Client: The target is an N-acetyltransferase domain-containing protein from Burkholderiaceae.

Target sequence: MHVVVFRDRCARVIRIVFDDAQAVAVAYRDDEAVGELSVDDSARAPLLVRLYVEPAYRRSGIAHTLLAHVSRVLGEPIRIDAHTHARPDSPAWTTLCRCLAHEGLVVVD

Starting binder: DLGGRLISNIILELTKGILYVFFIFVSGEVEFVENIPAKEEDLVKIYRQYLEKYKDKMVPPNN

The two are predicted to dock like this:
Amino acid sequence: MHVVVFRDRCARVIRIVFDDAQAVAVAYRDDEAVGELSVDDSARAPLLVRLYVEPAYRRSGIAHTLLAHVSRVLGEPIRIDAHTHARPDSPAWTTLCRCLAHEGLVVVD
Amino acid sequence: DLGGRLISNIILELTKGILYVFFIFVSGEVEFVENIPAKEEDLVKIYRQYLEKYKDKMVPPNN
């Protein structure tokens, strides 16, 4: 169990809880779940399964922190299958993936 | 104590009952501050205490 607390861009206090046994991280504001990241850690490198952030909480750094926290705890970049997670109508998703890949936190296949 | 640096964010990380406290400065520099024993249930309260303690040395919200 790994927990991080930080302030998002809207100054909301966010708590991310990563259960490494289940390979699931949940972001909370107070007691409300506002985001989730799950990876498949069965192979050599963790593979992205799901990333979701509530619309009111998007573009505030929560998705970036979810991926960065999990990548740091697991010690490996998170792999993203571009075909499975393609979002061609989402410039925010494209930008996030590009930034995280530049930081060495994800690998887009 | 901070040498005039401004804090852009405070990060708490809890692993195995030990809380690690970091400052992120506006420059992008990250500094380890301290570690203390803590429980997950207390982290948000502790975080708000750090925010209050250092509010005069932090950038305003929404930056």
């Amino acid at each position: 169990m790994h927990v991080v607390v930080f302030r998002d861009r809207c100054a909301r206090v966010i708590r991310i809880v990563f259960d490494d046994a289940q390979a699931v991280a949940v972001a909370y504001r107070d007691d409300e779940a506002v985001g989730e990241l799950s990876v498949d850690d069965s192979a050599r490198a963790p593979l992205l399964v799901r990333l979701y952030v509530e619309p009111a909480y998007r573009r505030s750094g929560i998705a970036h922190t979810l991926l960065a926290h999990v990548s740091r705890v697991l010690g490996e970049p998170i792999r993203i299958d571009a075909h499975t997670h393609a979002r061609p109508d989402s410039p925010a998703w494209t930008t996030l993936c590009r930034c995280l890949a530049h930081e060495g936190l994800v690998v887009v296949d | 104590d901070l040498g005039g640096r401004l804090i852009s964010n405070i990060i708490l990380e809890l692993t195995k009952g030990i809380l690690y406290v970091f400052f992120i400065f506006v420059s992008g520099e990250v500094e380890f501050v301290e570690n203390i024993p803590a429980k997950e249930e207390d982290l948000v309260k502790i975080y708000r205490q750090y925010l209050e303690k250092y509010k005069d040395k932090m950038v305003p919200p929404n930056n």

Consultant: Every structure and outcome here is a computed prediction, and none comes from a measurement.

Client: The binder's Glu40 lies against target Val3 and forms a salt bridge with target Arg15. What happens to binding in the Glu40→Tyr mutant?

Consultant: It is predicted to fall sharply. Tyr40 still meets Val3, but the salt bridge goes, and binder Ile11 and Leu14 lose their packing against target Phe6 and Val3. The bulky ring on the helix may unsettle the neighbouring strand, so the lost charge need not be the main cause.

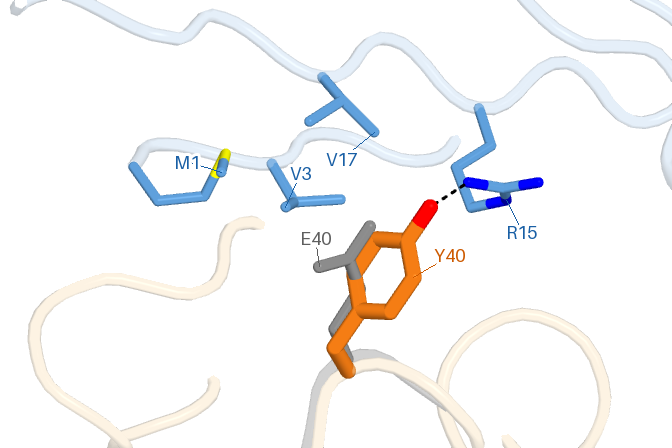
Glu40→Tyr, with the old side chain gray, the new one orange, and target Met1, Val3, Arg15 and Val17 blue. The close-ups each come from a single predicted structure, whose polar contacts are dashed; the description keeps to bonds found in a majority of the models.

Client: Ile10, on the binder's first strand, only grazes target Val5, Phe6 and Arg7. Does the Ile10→Glu mutant hold on more tightly?

Consultant: Seemingly not; its predicted grip loosens greatly, and it cannot be placed reliably on the target. Perhaps the binder's fold or its interface needs a nonpolar side chain here and cannot accommodate a charge.

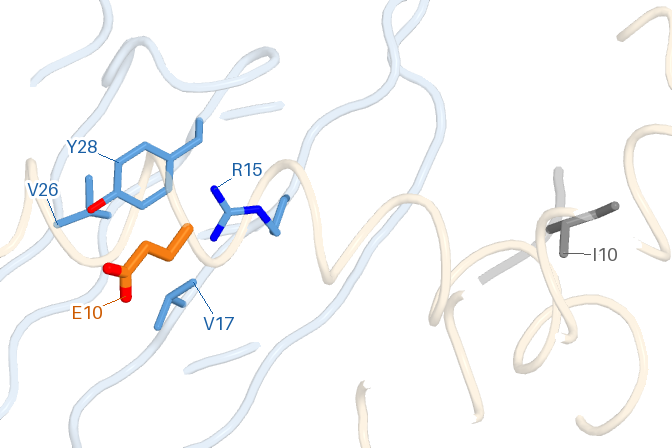
Ile10→Glu overlaid on the earlier design's pose, with target Arg15, Val17, Val26 and Tyr28.

Client: On the same strand, Leu14 touches target Val3 with its side chain and shares a backbone hydrogen bond with it. Would Leu14→Ala count as affinity-maturing?

Consultant: No, computed affinity stays about flat. Ala14 keeps only the backbone bond. Binder Glu13 loses target Val4, and binder Glu40 loses target Val3 and Arg15, while binder Val44 gains contact with Arg15. The backbone pairing may matter more than leucine's packing.

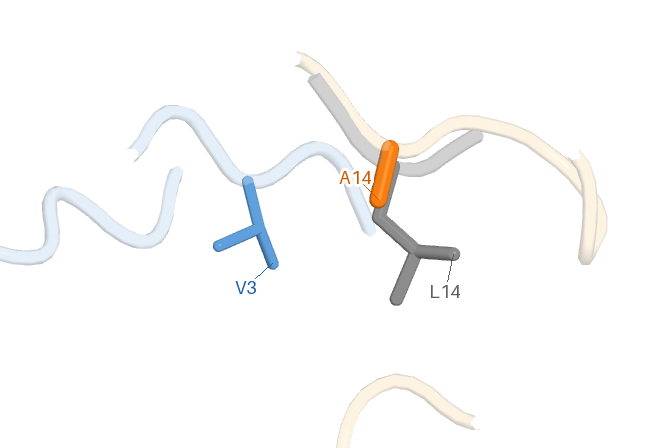
Leu14→Ala beside target Val3.

Client: Tyr20, on the binder's second strand, has no lasting contact with the target. Would Tyr20→Arg strengthen the grip?

Consultant: Yes, it strengthens predicted binding, and this mutant becomes the running best. Arg20 makes no lasting contact either, so the interface does not explain the gain. An effect on the binder's fold or overall charge is possible.

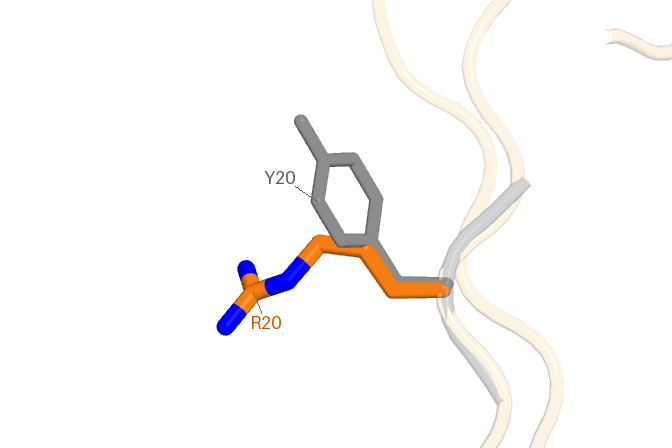
Tyr20→Arg, with no target residue near enough to be drawn.

Client: Tyr47, on the binder's helix, rests against target Val5, Phe6 and Val13 and hydrogen-bonds to the backbone of target Arg7. Is Tyr47→Trp an upgrade?

Consultant: No, it is predicted to be a severe downgrade, with no dependable bound arrangement. Tryptophan is larger and lacks the hydroxyl, so it probably cannot reproduce tyrosine's combination of nonpolar fit and a well-placed hydrogen bond.

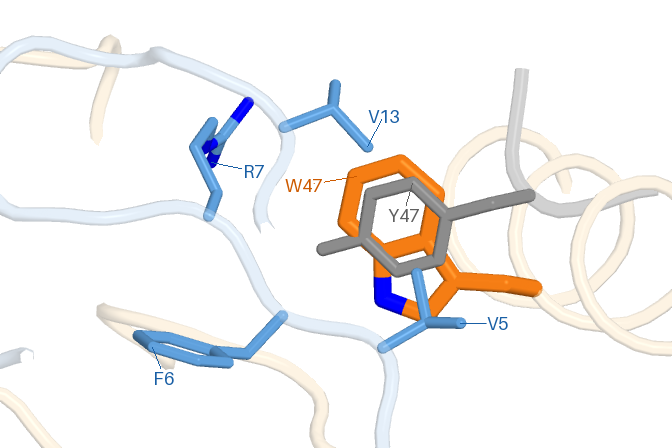
Tyr47→Trp with target Val5, Phe6, Arg7 and Val13.

Client: Leu12, on the binder's first strand, pairs with the backbone of target Val5 and also packs against that residue. Does Leu12→Phe leave binding unchanged?

Consultant: No, modelled binding goes up, and Phe12 joins Arg20 in the running best. Both contacts with Val5 persist, while binder Ile11 loses target Phe6. The ring may settle well beside the valine, but no added contact accounts for the gain.

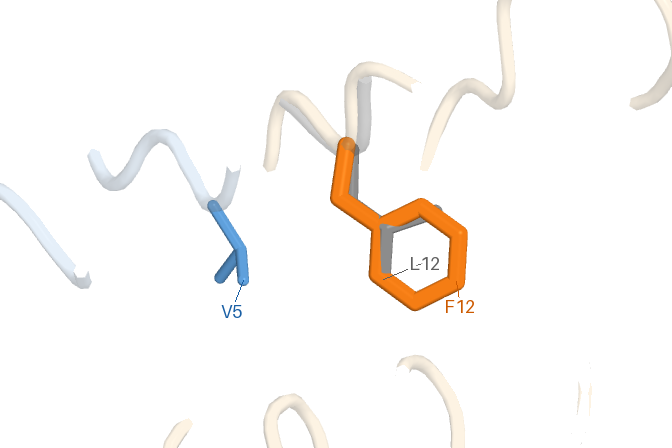
Leu12→Phe beside target Val5.

Client: Leu51, on the binder's helix, just brushes target Arg7 and Val13. What happens to binding with Leu51→Arg?

Consultant: It is expected to drop steeply. Arg51 lies against Arg7, bringing two positive charges together, and binder Arg48 and Pro61 lose their contacts with target Val13 and Ala11. Repulsion plausibly pushes this end of the interface apart.

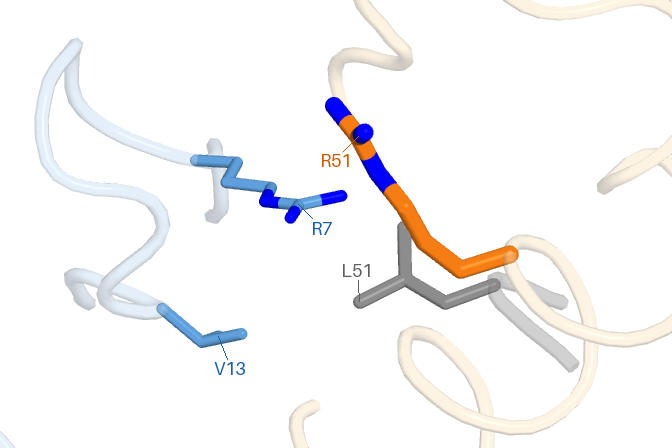
Leu51→Arg with target Arg7 and Val13.

Client: Leu43, also on that helix, sits against target Val3 and Val5. Does the Leu43→Ala mutant hold the target more tightly?

Consultant: Seemingly not; its predicted grip stays similar. Ala43 only skims Val5, and the salt bridge from binder Glu40 to target Arg15 disappears. Neither that bridge nor leucine's bulk appears essential.

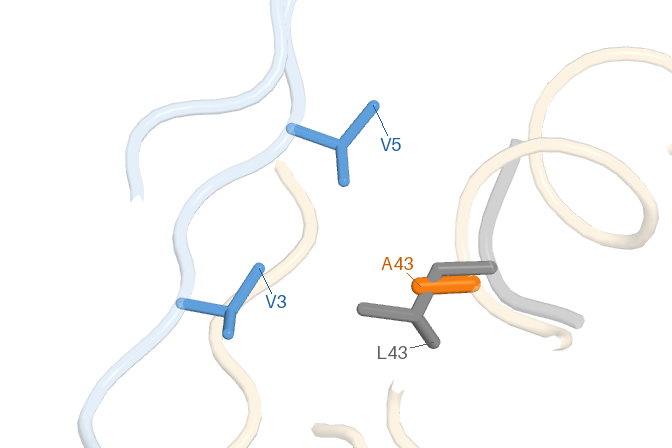
Leu43→Ala with target Val3 and Val5.

Client: Thr15, on the binder's first strand, hydrogen-bonds to target His2. Would Thr15→Ser mature the affinity?

Consultant: No, predicted affinity stays level. Serine retains a hydroxyl and the bond to His2 survives, which suggests that threonine's methyl group adds little.

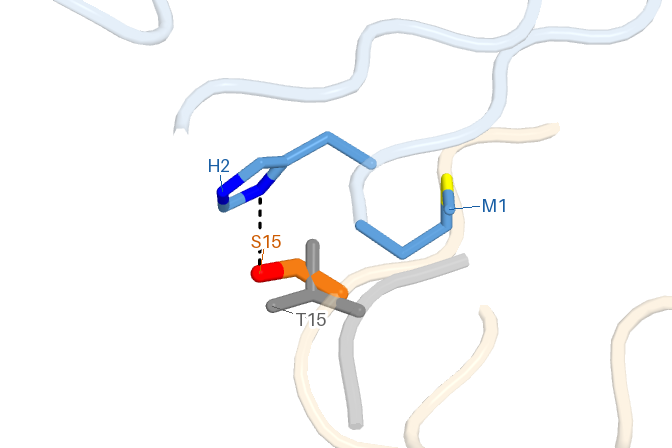
Thr15→Ser with target Met1 and His2.

Client: Binder Phe12 has a backbone bond and side-chain contact with target Val5. Would Phe12→Tyr strengthen the grip?

Consultant: No, it greatly weakens the modelled grip. Tyr12 keeps both contacts, but binder Leu14 stops packing against target Val3, and binder Thr15 loses its bond to target His2. The added hydroxyl may sit poorly in nonpolar surroundings and displace the rest of the strand.

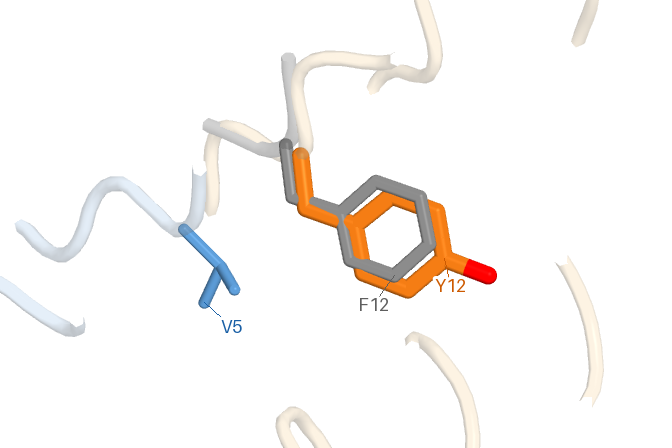
Phe12→Tyr beside target Val5.

Client: Next along the binder's strand, Glu13 has only glancing contact with target Val3 and Val4. Is Glu13→Ile an upgrade?

Consultant: It is predicted to be more of a sidegrade. Ile13 engages the valines no more closely, and binder Thr15 loses its bond to target His2. A nonpolar side chain probably gains little with so slight a contact.

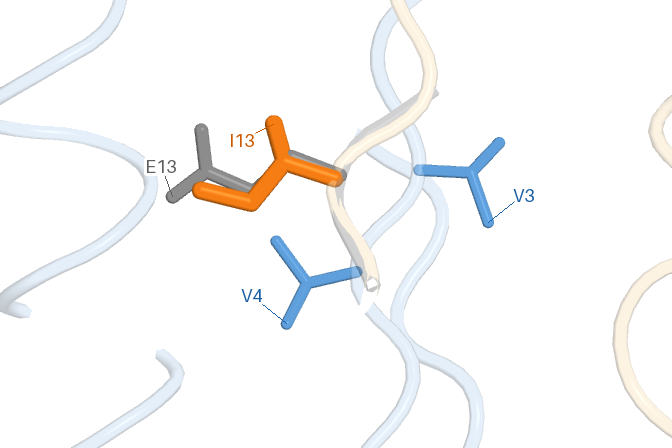
Glu13→Ile with target Val3 and Val4.

Client: Binder Ile10 lies at the fringe of target Val5, Phe6 and Arg7. Does Ile10→Val leave binding unchanged?

Consultant: Yes, computed binding is essentially unchanged, and Val10 makes the same faint contacts. Unlike glutamate, valine preserves the nonpolar, beta-branched character that suits a strand, which may be why it is tolerated.

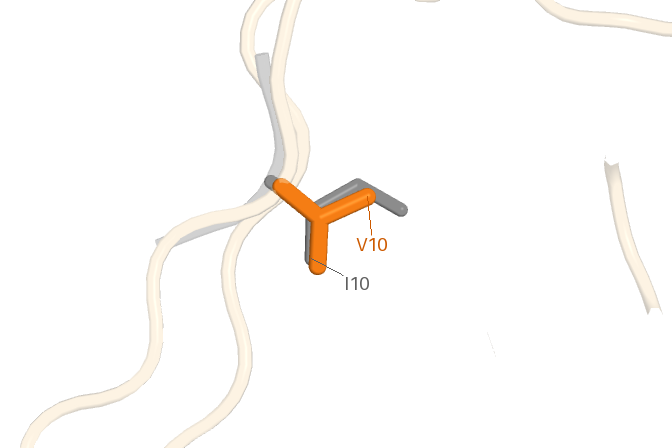
Ile10→Val, with no target residue close enough to be shown.

Client: Binder Phe12 lays its ring against target Val5 while their backbones pair. What happens to binding with Phe12→Ala?

Consultant: It is predicted to stay put, so the running best keeps Phe12. Ala12 retains only the backbone bond, and binder Leu14 loses its packing against target Val3. However, binder Glu13 now meets target Val4, and binder Asn62 gains a backbone bond with target Arg9. These may compensate; size alone does not explain this position's preferences.

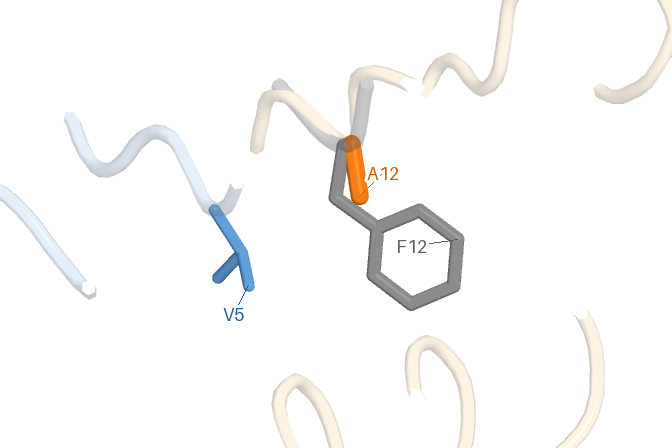
Phe12→Ala beside target Val5.

Client: Binder Leu14 meets target Val3 through both backbone and side chain. Would Leu14→Tyr be an affinity-maturing substitution?

Consultant: Yes, predicted affinity rises, and Tyr14 enters the running best. It keeps both contacts with Val3, although binder Glu40 loses its salt bridge to target Arg15 and binder Leu43 loses target Val5. A broad ring may cover Val3 in a way that neither leucine nor alanine can.

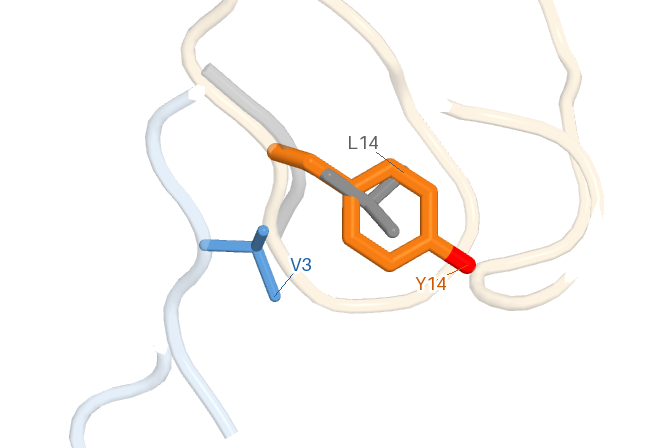
Leu14→Tyr beside target Val3.

Client: Binder Leu43 now rests on target Val3 alone. Would Leu43→Val strengthen the binder's hold?

Consultant: No, modelled binding stays roughly where it was. Val43 gives up Val3 and scarcely reaches target Val5. As with alanine, a shorter side chain seems to cost little here.

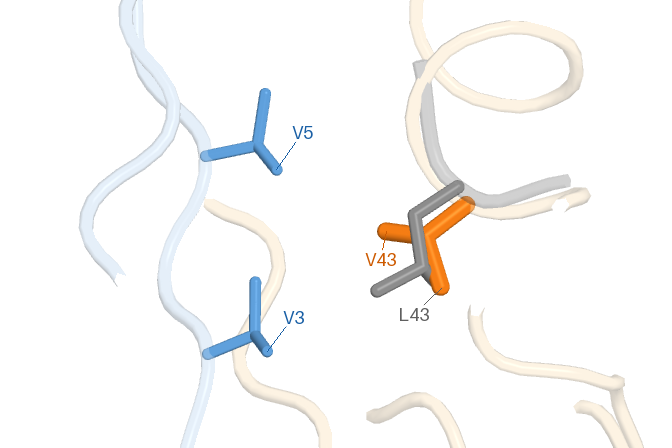
Leu43→Val with target Val3 and Val5.

Client: Binder Tyr14 lies against target Val3 and bonds to its backbone. Is Tyr14→Trp an upgrade?

Consultant: No, the prediction is a sidegrade, and Tyr14 stays. Trp14 keeps both contacts and also reaches target Met1, to no clear benefit. Either aromatic ring seems to cover Val3 adequately.

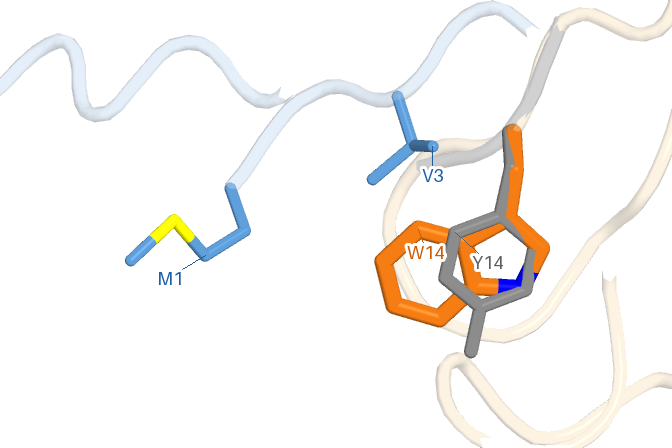
Tyr14→Trp with target Met1 and Val3.

Client: Val44, on the binder's helix, leans against target Arg15. Does Val44→Tyr leave binding unchanged?

Consultant: No, predicted binding goes down. Tyr44 leaves Arg15 to touch target Val13 and hydrogen-bond to target Asp30. Binder Thr15 gains packing against target His2, but binder Arg48 loses Val13. The ring may crowd Arg48 out, costing more than the new contacts repay.

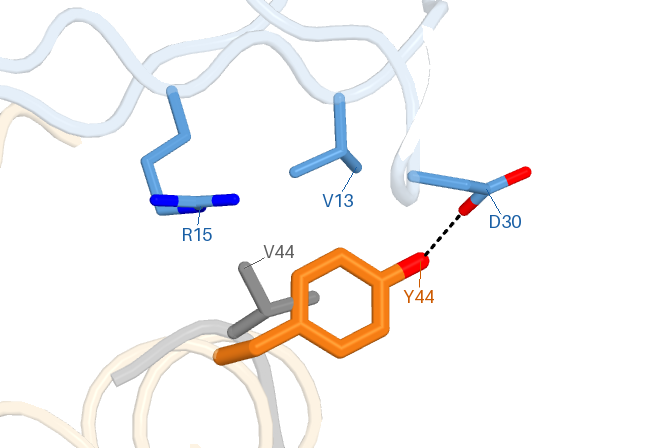
Val44→Tyr with target Val13, Arg15 and Asp30.

Client: Which design comes out best overall?

Consultant: The Leu12→Phe/Leu14→Tyr/Tyr20→Arg mutant. It is predicted to bind far better than the starting binder, and its interface is modelled with confidence.

Its sequence: DLGGRLISNIIFEYTKGILRVFFIFVSGEVEFVENIPAKEEDLVKIYRQYLEKYKDKMVPPNN

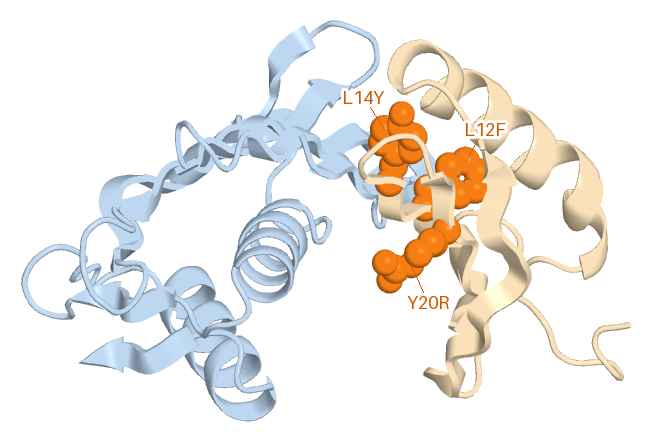
The whole final complex, with the target pale blue, the binder pale orange, and side chains that differ from the start as orange spheres.

Client: What does this target want from a binder?

Consultant: The predictions favor a strand that pairs with the target's backbone, binder position 12 with target Val5 and position 14 with target Val3. On either side, binder Asn9 hydrogen-bonds to the backbone of target Arg7, and threonine or serine at 15 bonds to target His2. Position 14 does best with tyrosine or tryptophan. Position 12 suits phenylalanine, with alanine comparable, and position 10 suits isoleucine or valine. Arginine at 20 helps without any steady contact.

On the binder's helix, the predictions favor Tyr47, which covers target Val5, Phe6 and Val13 while bonding to the backbone of Arg7. They also favor keeping binder Glu40, Val44 and Leu51, whereas position 43 tolerates smaller nonpolar residues. In the best design, binder Arg48 meets target Val13 and Asp30, and binder Pro61 meets target Ala11, though no mutant tests either position.

The substitutions predicted to do harm are glutamate at 10, tyrosine at 12, 40 or 44, tryptophan at 47, and arginine at 51 beside target Arg7. Extra contacts alone do not assure better predicted binding, especially when a new side chain disturbs those of its neighbours.